# Recognition of a Slackia HD domain-containing protein by a minibinder

A methionine, with its long, flexible, sulfur-bearing side chain, stood out among the alanines and threonines of a mostly helical site on the target, an HD domain-containing protein from Slackia. A 94-residue minibinder faced this site with its strands and loops.

Target sequence: MPAVDAIRRHPDFVDHMKRIHRAELSREFCCHGIDHLLDVARIAYIRVLERKMPFRKETVYAAALLHDLGKAEQYEHGEPHEVAGARVATNILMDIDGFSALEKTAIVAAVAQHRCFADDASPLGKLLYEADKVSRPCYACVARERCDWLPEKMNVGIKI

Starting binder sequence: MLRSYVSKNKKAKKFMKKLAKKFEESEILKDMDFVAQAPPVGEKGRVILAFFNDDNGAGIPFVKSFSKLSDEDIDEFVDKVIDALEEAVKKKKQ

The predicted pose of the binder on its target:
């Protein structure tokens, strides 16, 4: 996926991922590295295929790769990462060929909405939110007893 | 031309209608194709506005809460967005 590879190589993507990694050095689980982003992408796209949703693979992967970049600003100055992430995603997508303007606006909207369950969130935003939640490996987490998630939100089994 | 996909928030809809009108009046923007979305985010009445243009690759995000804005506040924000879009387009042409 050339357009998705271009996002991953973008200087702002690389910079934000390094800043997130630095901030998470002492974090036990639920880190926001590339493995997490790709887990979200794969889960989301499996659901696209199962539900026959009208999203290109590239669009789903782009939204997933971009969705947590704002964590750098959240760790550093407390800006909500969905807000910072939407700004960062916009700046990256300006430099990326292979998406229409309509697709780029949908990706930014999904990044903005991935933290909030809202009835009027876009289909891509809801998909990203759901995939992000089920991606968390609570069933194998050594920090599970110290986790601040409510027990009913925890993934007690492997889900897609 | 400005194509937009707006949340159900009435003030956000009013903003987008006023913006589209000013967009068509701008000598810089009127002949350009922009796509914008104003999805809800977080608290009631808050949206993220993202503008993209296929021709120049110009894109600008805004975060705005409309819930307490007067009509005058909406007009002021329309002008702010128009100015930012015109500036972004000018930068790309330089």
């Amino acid at each position: 996926m050339p357009a998705v590879d271009a996002i991953r190589r973008h200087p702002d993507f690389v910079d934000h991922m390094k800043r997130i990694h630095r901030a998470e050095l002492s974090r036990e689980f639920c880190c926001h590295g590339i493995d997490h982003l790709l887990d979200v992408a794969r889960i989301a796209y499996i659901r696209v295929l199962e539900r026959k949703m009208p999203f290109r693979k590239e669009t789903v992967y782009a939204a997933a790769l971009l969705h947590d970049l704002g964590k750098a600003e959240q760790y550093e100055h407390g800006e909500p990462h969905e807000v910072a992430g939407a700004r960062v995603a916009t700046n990256i997508l300006m430099d990326i060929d292979g998406f229409s303007a309509l697709e780029k606006t949908a990706i930014v909207a999904a990044v903005a909405q991935h933290r909030c369950f809202a009835d009027d969130a876009s289909p891509l935003g809801k998909l990203l939110y759901e995939a992000d939640k089920v991606s968390r490996p609570c069933y194998a987490c050594v920090a599970r007893e110290r986790c601040d998630w409510l027990p009913e939100k925890m993934n007690v089994g492997i889900k897609i | 031309m400005l194509r937009s996909y707006v949340s159900k928030n009435k003030k956000a809809k009013k903003f987008m209608k006023k913006l589209a009108k000013k967009f068509e009046e701008s000598e810089i923007l009127k002949d350009m194709d922009f796509v914008a979305q104003a999805p809800p985010v977080g608290e009631k009445g808050r949206v993220i506005l993202a503008f993209f243009n296929d021709d120049n690759g110009a894109g600008i995000p805004f975060v705005k809460s409309f819930s307490k804005l007067s009509d005058e506040d909406i007009d002021e924000f329309v002008d702010k967005v128009i100015d930012a879009l015109e500036e972004a387009v000018k930068k790309k042409k330089q």

All structures and outcomes were computed, and none was confirmed by experiment. Each candidate was made from, and compared with, the parent sequence, meaning the best design up to that point. Residues belong to the binder unless assigned to the target.

1. The model suggested that Y5M had little effect on recognition of the target. Y5, on the first strand, had rested against target L102, whereas methionine found no lasting partner. That contact appeared dispensable, and the parent sequence was retained.

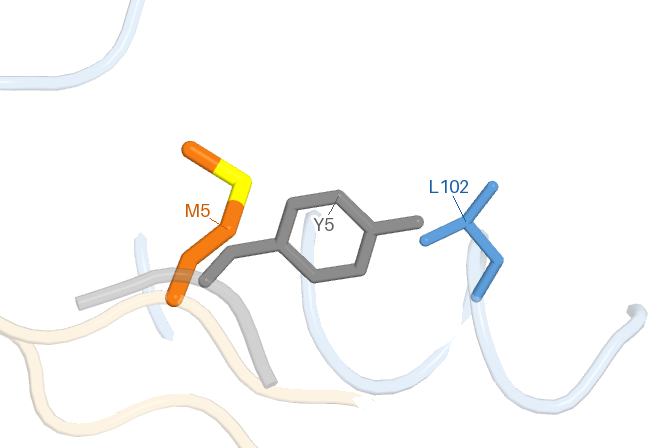
Y5M is shown beside target L102, with the old side chain gray, the new one orange and the target residue blue. Each close-up shows one of several predicted models, with close polar atoms joined by dashes; the discussion ignores those that don't recur across predictions.

2. A50V was a predicted gain for binding. On the third strand, alanine had touched target V108, and valine reached target T105 as well. Q37 gained a hydrogen bond to target T105 and F52 met the methionine, target M94, although V41 and V63 lost their contacts with target A112 and V83. The added methyl groups probably filled spare room against the helix. A50V was carried forward.

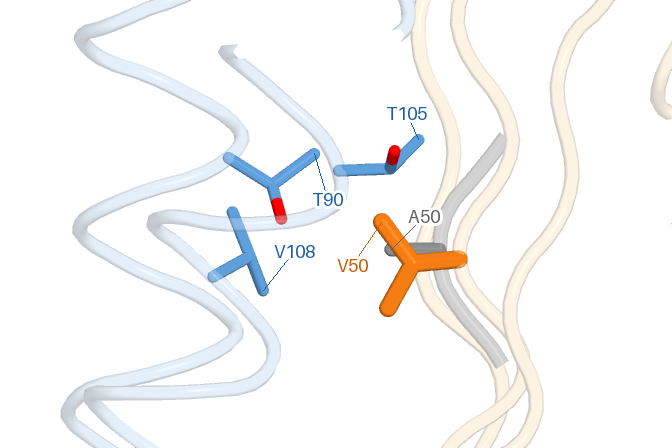
A50V is shown with target T90, T105 and V108.

3. The Q37W/G59L variant showed greatly reduced predicted binding. Q37, on the second strand, had hydrogen-bonded to target T105, while G59, on the fourth, had grazed target T90 and M94. The candidate could not be placed reliably on the target, so its contacts were unknown. Added bulk at either position may have been responsible, and both mutations were dropped.

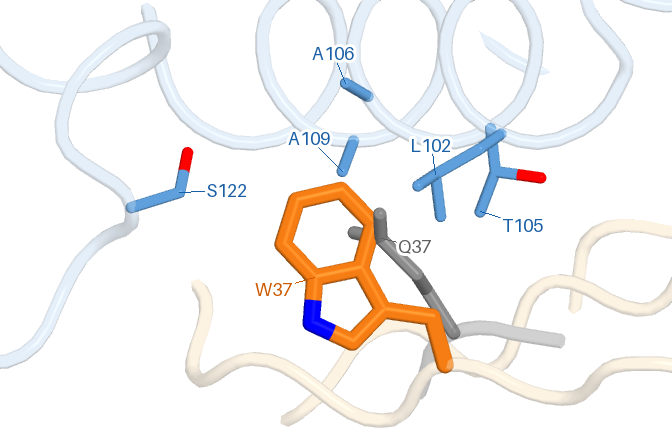
Q37W is shown with target L102, T105, A106, A109 and S122.

4. The K8R variant had essentially unchanged binding in the model. This loop lysine had only brushed target D120, and arginine made fuller contact while keeping the positive charge. The closer approach brought no evident benefit, so K8 stayed.

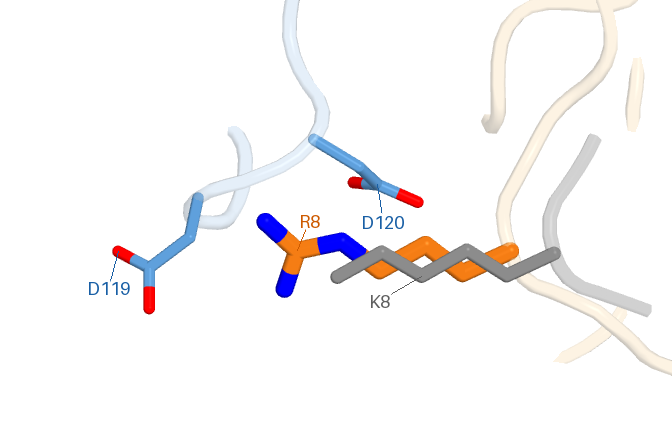
K8R is shown with target D119 and D120.

5. The model suggested that V63I/S67D enhanced recognition. On the fourth strand, the longer isoleucine settled against target V83, which valine had scarcely reached, and V41 and I48 gained contact with target A112. Loop position 67 had no steady partner before or after. Improved nonpolar packing was a plausible cause, but neither mutation was tested alone. Both entered the parent sequence.

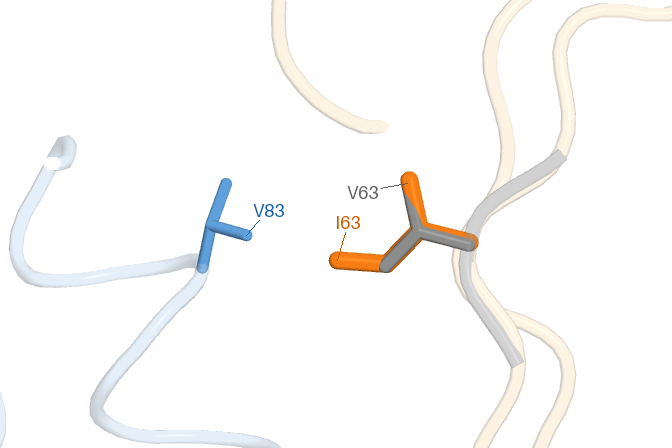
V63I is shown with target V83.

6. V50M/G57Q amounted to a large loss for predicted binding. M50 kept target V108 but exchanged target T105 for A109. On the fourth strand, G57 had skimmed target M94, and glutamine instead hydrogen-bonded to target D97. Meanwhile, I48 left target A112, and K92 lost its hydrogen bond to the backbone of target M94. Methionine may have been too long for the space valine filled, though G57Q could also have been at fault. Neither was kept.

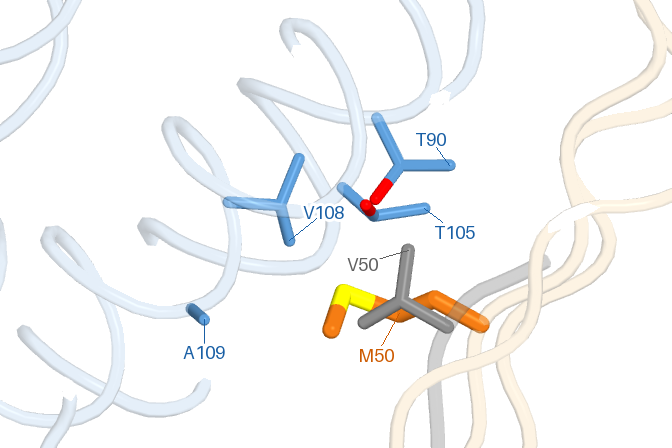
V50M is shown with target T90, T105, V108 and A109.

7. The V41W/F52W variant showed sharply reduced binding in the prediction. Loop residue V41 had touched target A112, while F52, on the third strand, had nestled among target T90, L93, M94, A101, K104, T105 and V108. No trustworthy arrangement of the new complex emerged. A pocket fitted to phenylalanine might not admit the larger indole, but the two tryptophans could not be judged separately. The candidate was set aside.

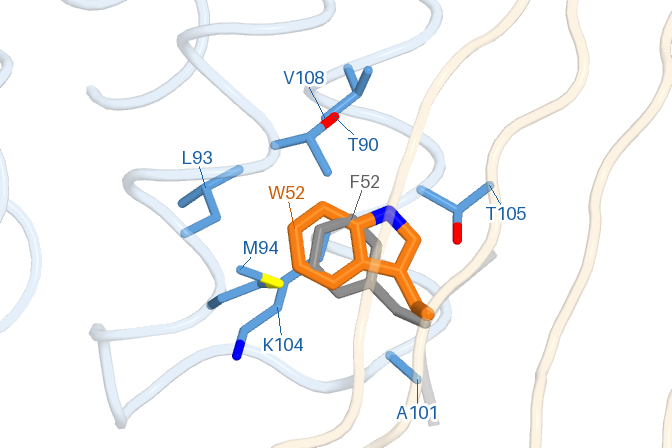
F52W is shown with target T90, L93, M94, A101, K104, T105 and V108.

8. The N53F variant had much poorer predicted binding. N53, on the third strand, had lain just within reach of target A101, and phenylalanine made no stable contact. Its neighbors suffered: F52 lost target M94, and D54 lost both its packing and its hydrogen bond with target A101. The mutation probably disturbed the local backbone, and it was discarded.

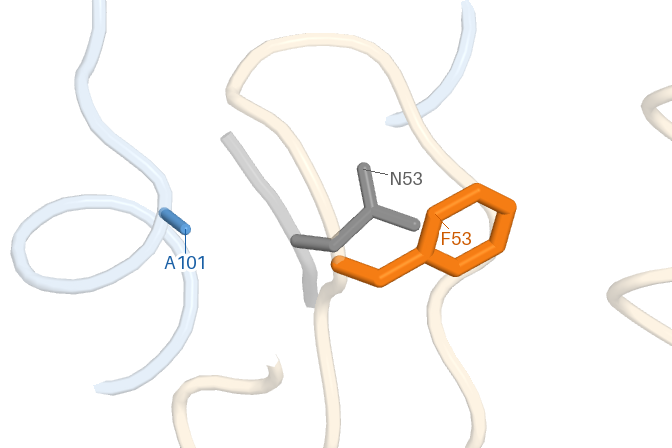
N53F is shown with target A101.

9. The model suggested that V35F/I60N severely hindered recognition. V35, on the second strand, had fitted against target A101, L102 and T105, and phenylalanine lost the threonine. On the fourth strand, I60N removed a faint contact with target T90. Although N56 gained hydrogen bonds to target D97 and K104, F52 and K92 lost interactions with target M94. Either mutation might have shifted the binder across the site, and the parent sequence stood.

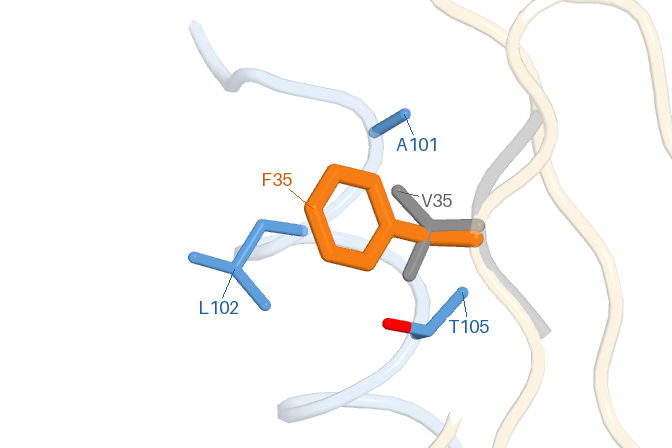
V35F is shown with target A101, L102 and T105.

10. Y5F counted as a loss for modelled binding. In this parent sequence, Y5 had no persistent target contact. Phenylalanine, lacking the hydroxyl, leaned on target L102, but I63 parted from target V83. That trade may have been unfavorable, though the contacts did not clearly explain why methionine had been tolerated earlier. Y5 remained.

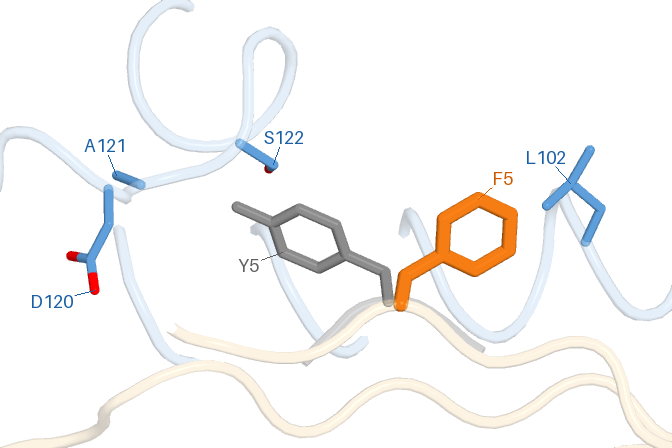
Y5F is shown with target L102, D120, A121 and S122.

11. The D54V variant showed about the same predicted binding. The loop aspartate had lain against target A101 and hydrogen-bonded to its backbone, while valine hardly touched it. New contacts, from Y5 to target S122 and P123 and from V50 to target A109, may have compensated. The hydrogen bond seemed inessential, but D54V offered no advantage and was not adopted.

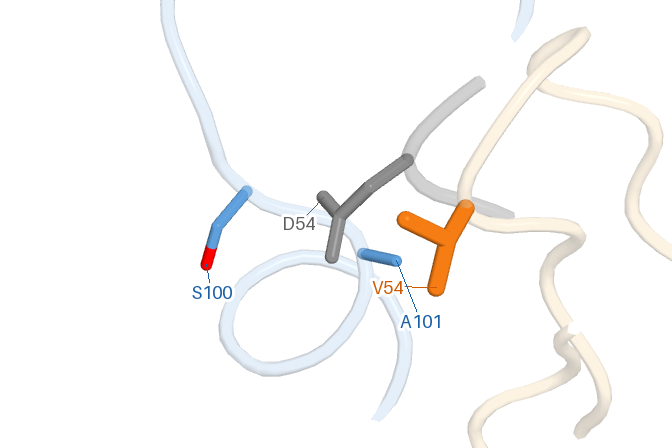
D54V is shown with target S100 and A101.

12. The P40K variant had far poorer binding in the model. P40, on the second strand, had sat against target D120. Lysine only grazed target Q113 and D120, despite carrying a charge opposite to the aspartate's. Proline's compact ring and restricted backbone probably mattered more than electrostatic attraction, and P40 was kept.

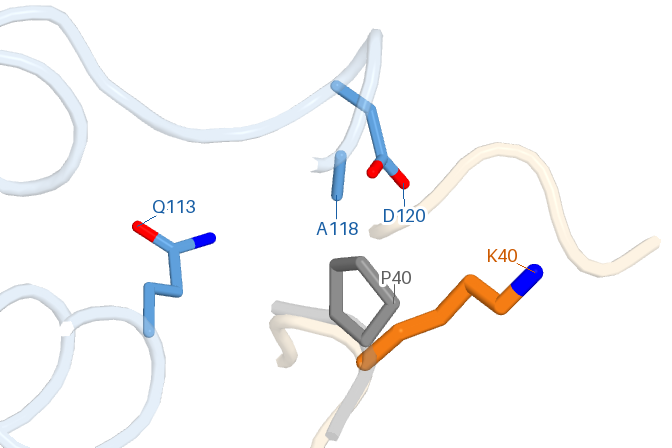
P40K is shown with target Q113, A118 and D120.

13. The model suggested that F51Y strongly hindered recognition. F51, on the third strand, had made marginal contact with target T105, and tyrosine held none steadily. Y5 gained target S122, but F52 and K92 lost their interactions with target M94. The added hydroxyl may have upset the binder's own packing, an indirect effect that the contacts could not establish. The mutation was rejected.

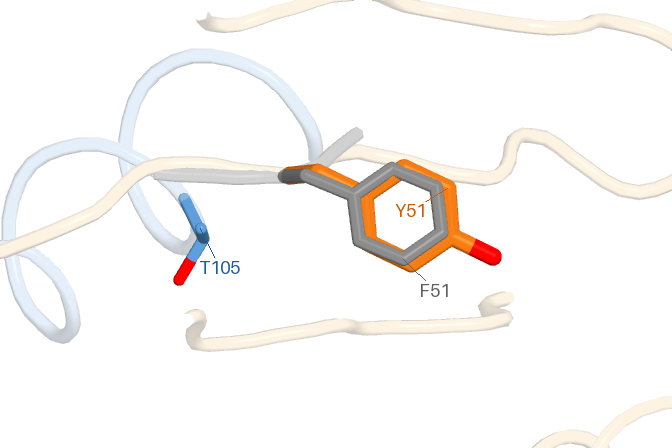
F51Y is shown with target T105.

14. D54E was a setback for predicted binding. Like aspartate, the longer glutamate touched target A101 and hydrogen-bonded to its backbone. The contacts did not explain why this conservative mutation was costly when valine had been tolerated. D54 stayed.

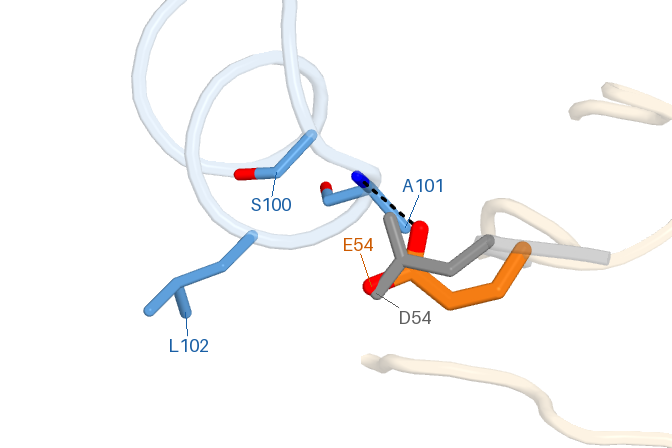
D54E is shown with target S100, A101 and L102.

15. The P39A variant showed improved predicted binding. P39, on the second strand, had pressed against target A109 and Q113, which alanine touched only lightly. Q37 lost its hydrogen bond to target T105, while K92, on the second helix, gained packing against target M94. Removing the ring perhaps let the binder settle more comfortably, since the local contacts alone did not account for the gain. P39A joined the parent sequence.

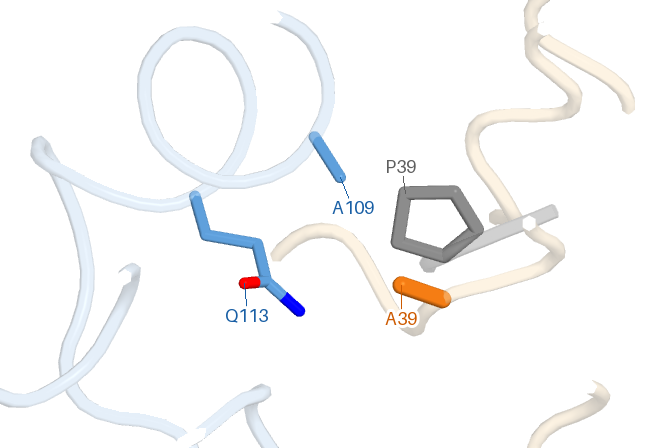
P39A is shown with target A109 and Q113.

16. The G59L variant had poorer computed binding. Glycine had lightly touched target T90 and M94, and leucine brushed only the threonine. N56 and A58 now met target M94 as F52 lost it, I48 left target A109, and R46 lost its salt bridge to target E82. A side chain here apparently changed how the sheet lay on the helices. G59 was retained.

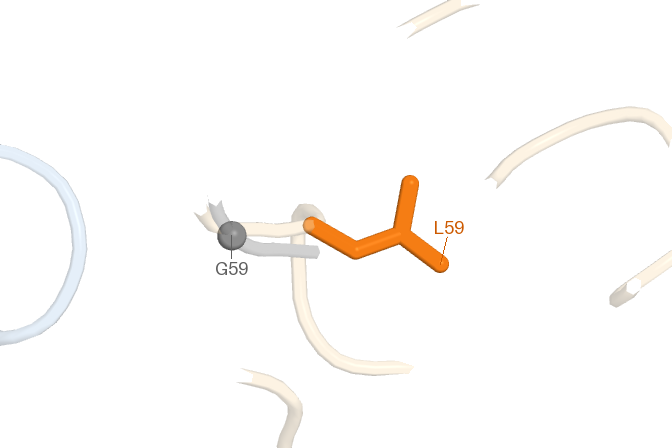
G59L is shown with the old binder laid onto the new pose and no target residue close enough to draw.

17. The model suggested that I48Y/G57M greatly impaired recognition. I48, on the third strand, had contacted target A109 and A112, whereas tyrosine met target A86, V108 and A112. M57 reached target M94 and K104, where glycine had hardly engaged. However, R46 lost its salt bridge, K92 its hydrogen bond and D54 its packing against target A101. One or both larger side chains probably displaced these interactions, and neither was kept.

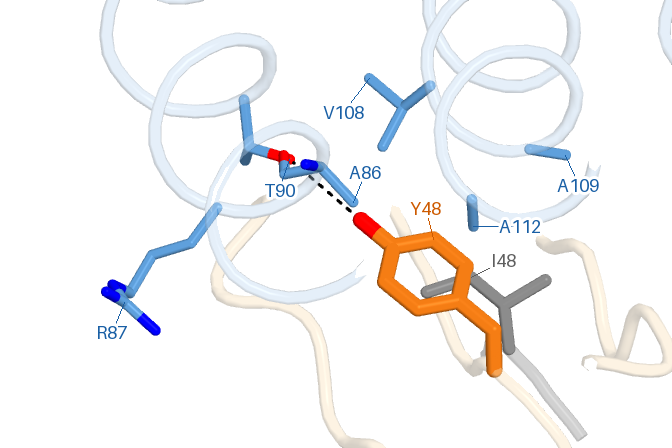
I48Y is shown with target A86, R87, T90, V108, A109 and A112.

18. G59V/D73E came out as a predicted loss for binding. Valine kept only the faint contact with target T90, and position 73, on the second helix, had no steady partner in either form. As with G59L, F52 yielded target M94 to N56, I48 left target A109, and the R46 salt bridge broke. The resemblance pointed to the loss of glycine, although D73E was not tested separately. The parent sequence was unchanged.

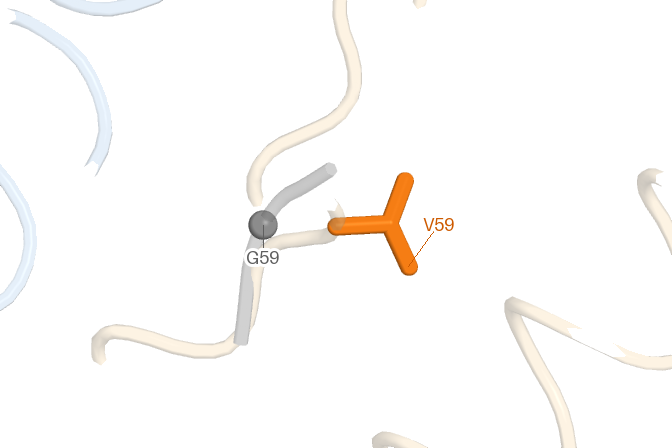
G59V is shown with the old binder superimposed on the new pose and no target residue near enough to draw.

The best design overall was candidate 15, carrying P39A/A50V/V63I/S67D. Its predicted binding was far better than that of the starting design, and its interface was modelled with confidence.

Final binder sequence: MLRSYVSKNKKAKKFMKKLAKKFEESEILKDMDFVAQAAPVGEKGRVILVFFNDDNGAGIPFIKSFDKLSDEDIDEFVDKVIDALEEAVKKKKQ

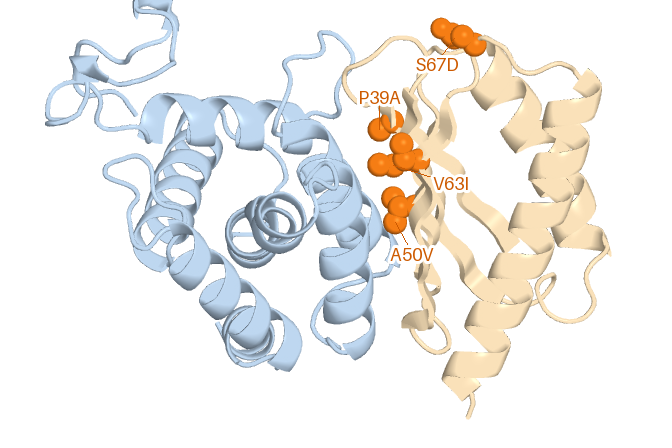
The final complex is shown with the target pale blue, the binder pale orange and the side chains that differ from the start as orange spheres.

For this target, the predictions favored a sheet of closely fitted, mostly nonpolar side chains laid across the helices. At its center, F52 occupied the pocket running from target T90 and M94 to T105 and V108. Compact branched residues surrounded it: V35 against target A101, L102 and T105, V50 against target T105 and V108, V41 and I48 by target A112, and I63 on target V83. Polar interactions completed the interface, with R46 paired to target E82, and K92 and D54 hydrogen-bonded to the target backbone, although valine could stand in for D54.

The predictions also favored alanine over proline at 39, proline over lysine at 40, glycine at 59, and keeping F51 and N53 on either side of the central phenylalanine despite their scant target contact. They disfavored Y5F, D54E and the candidates that brought larger aromatic or long side chains onto the contact face. New contacts were no assurance of better predicted binding, especially when F52 lost touch with target M94.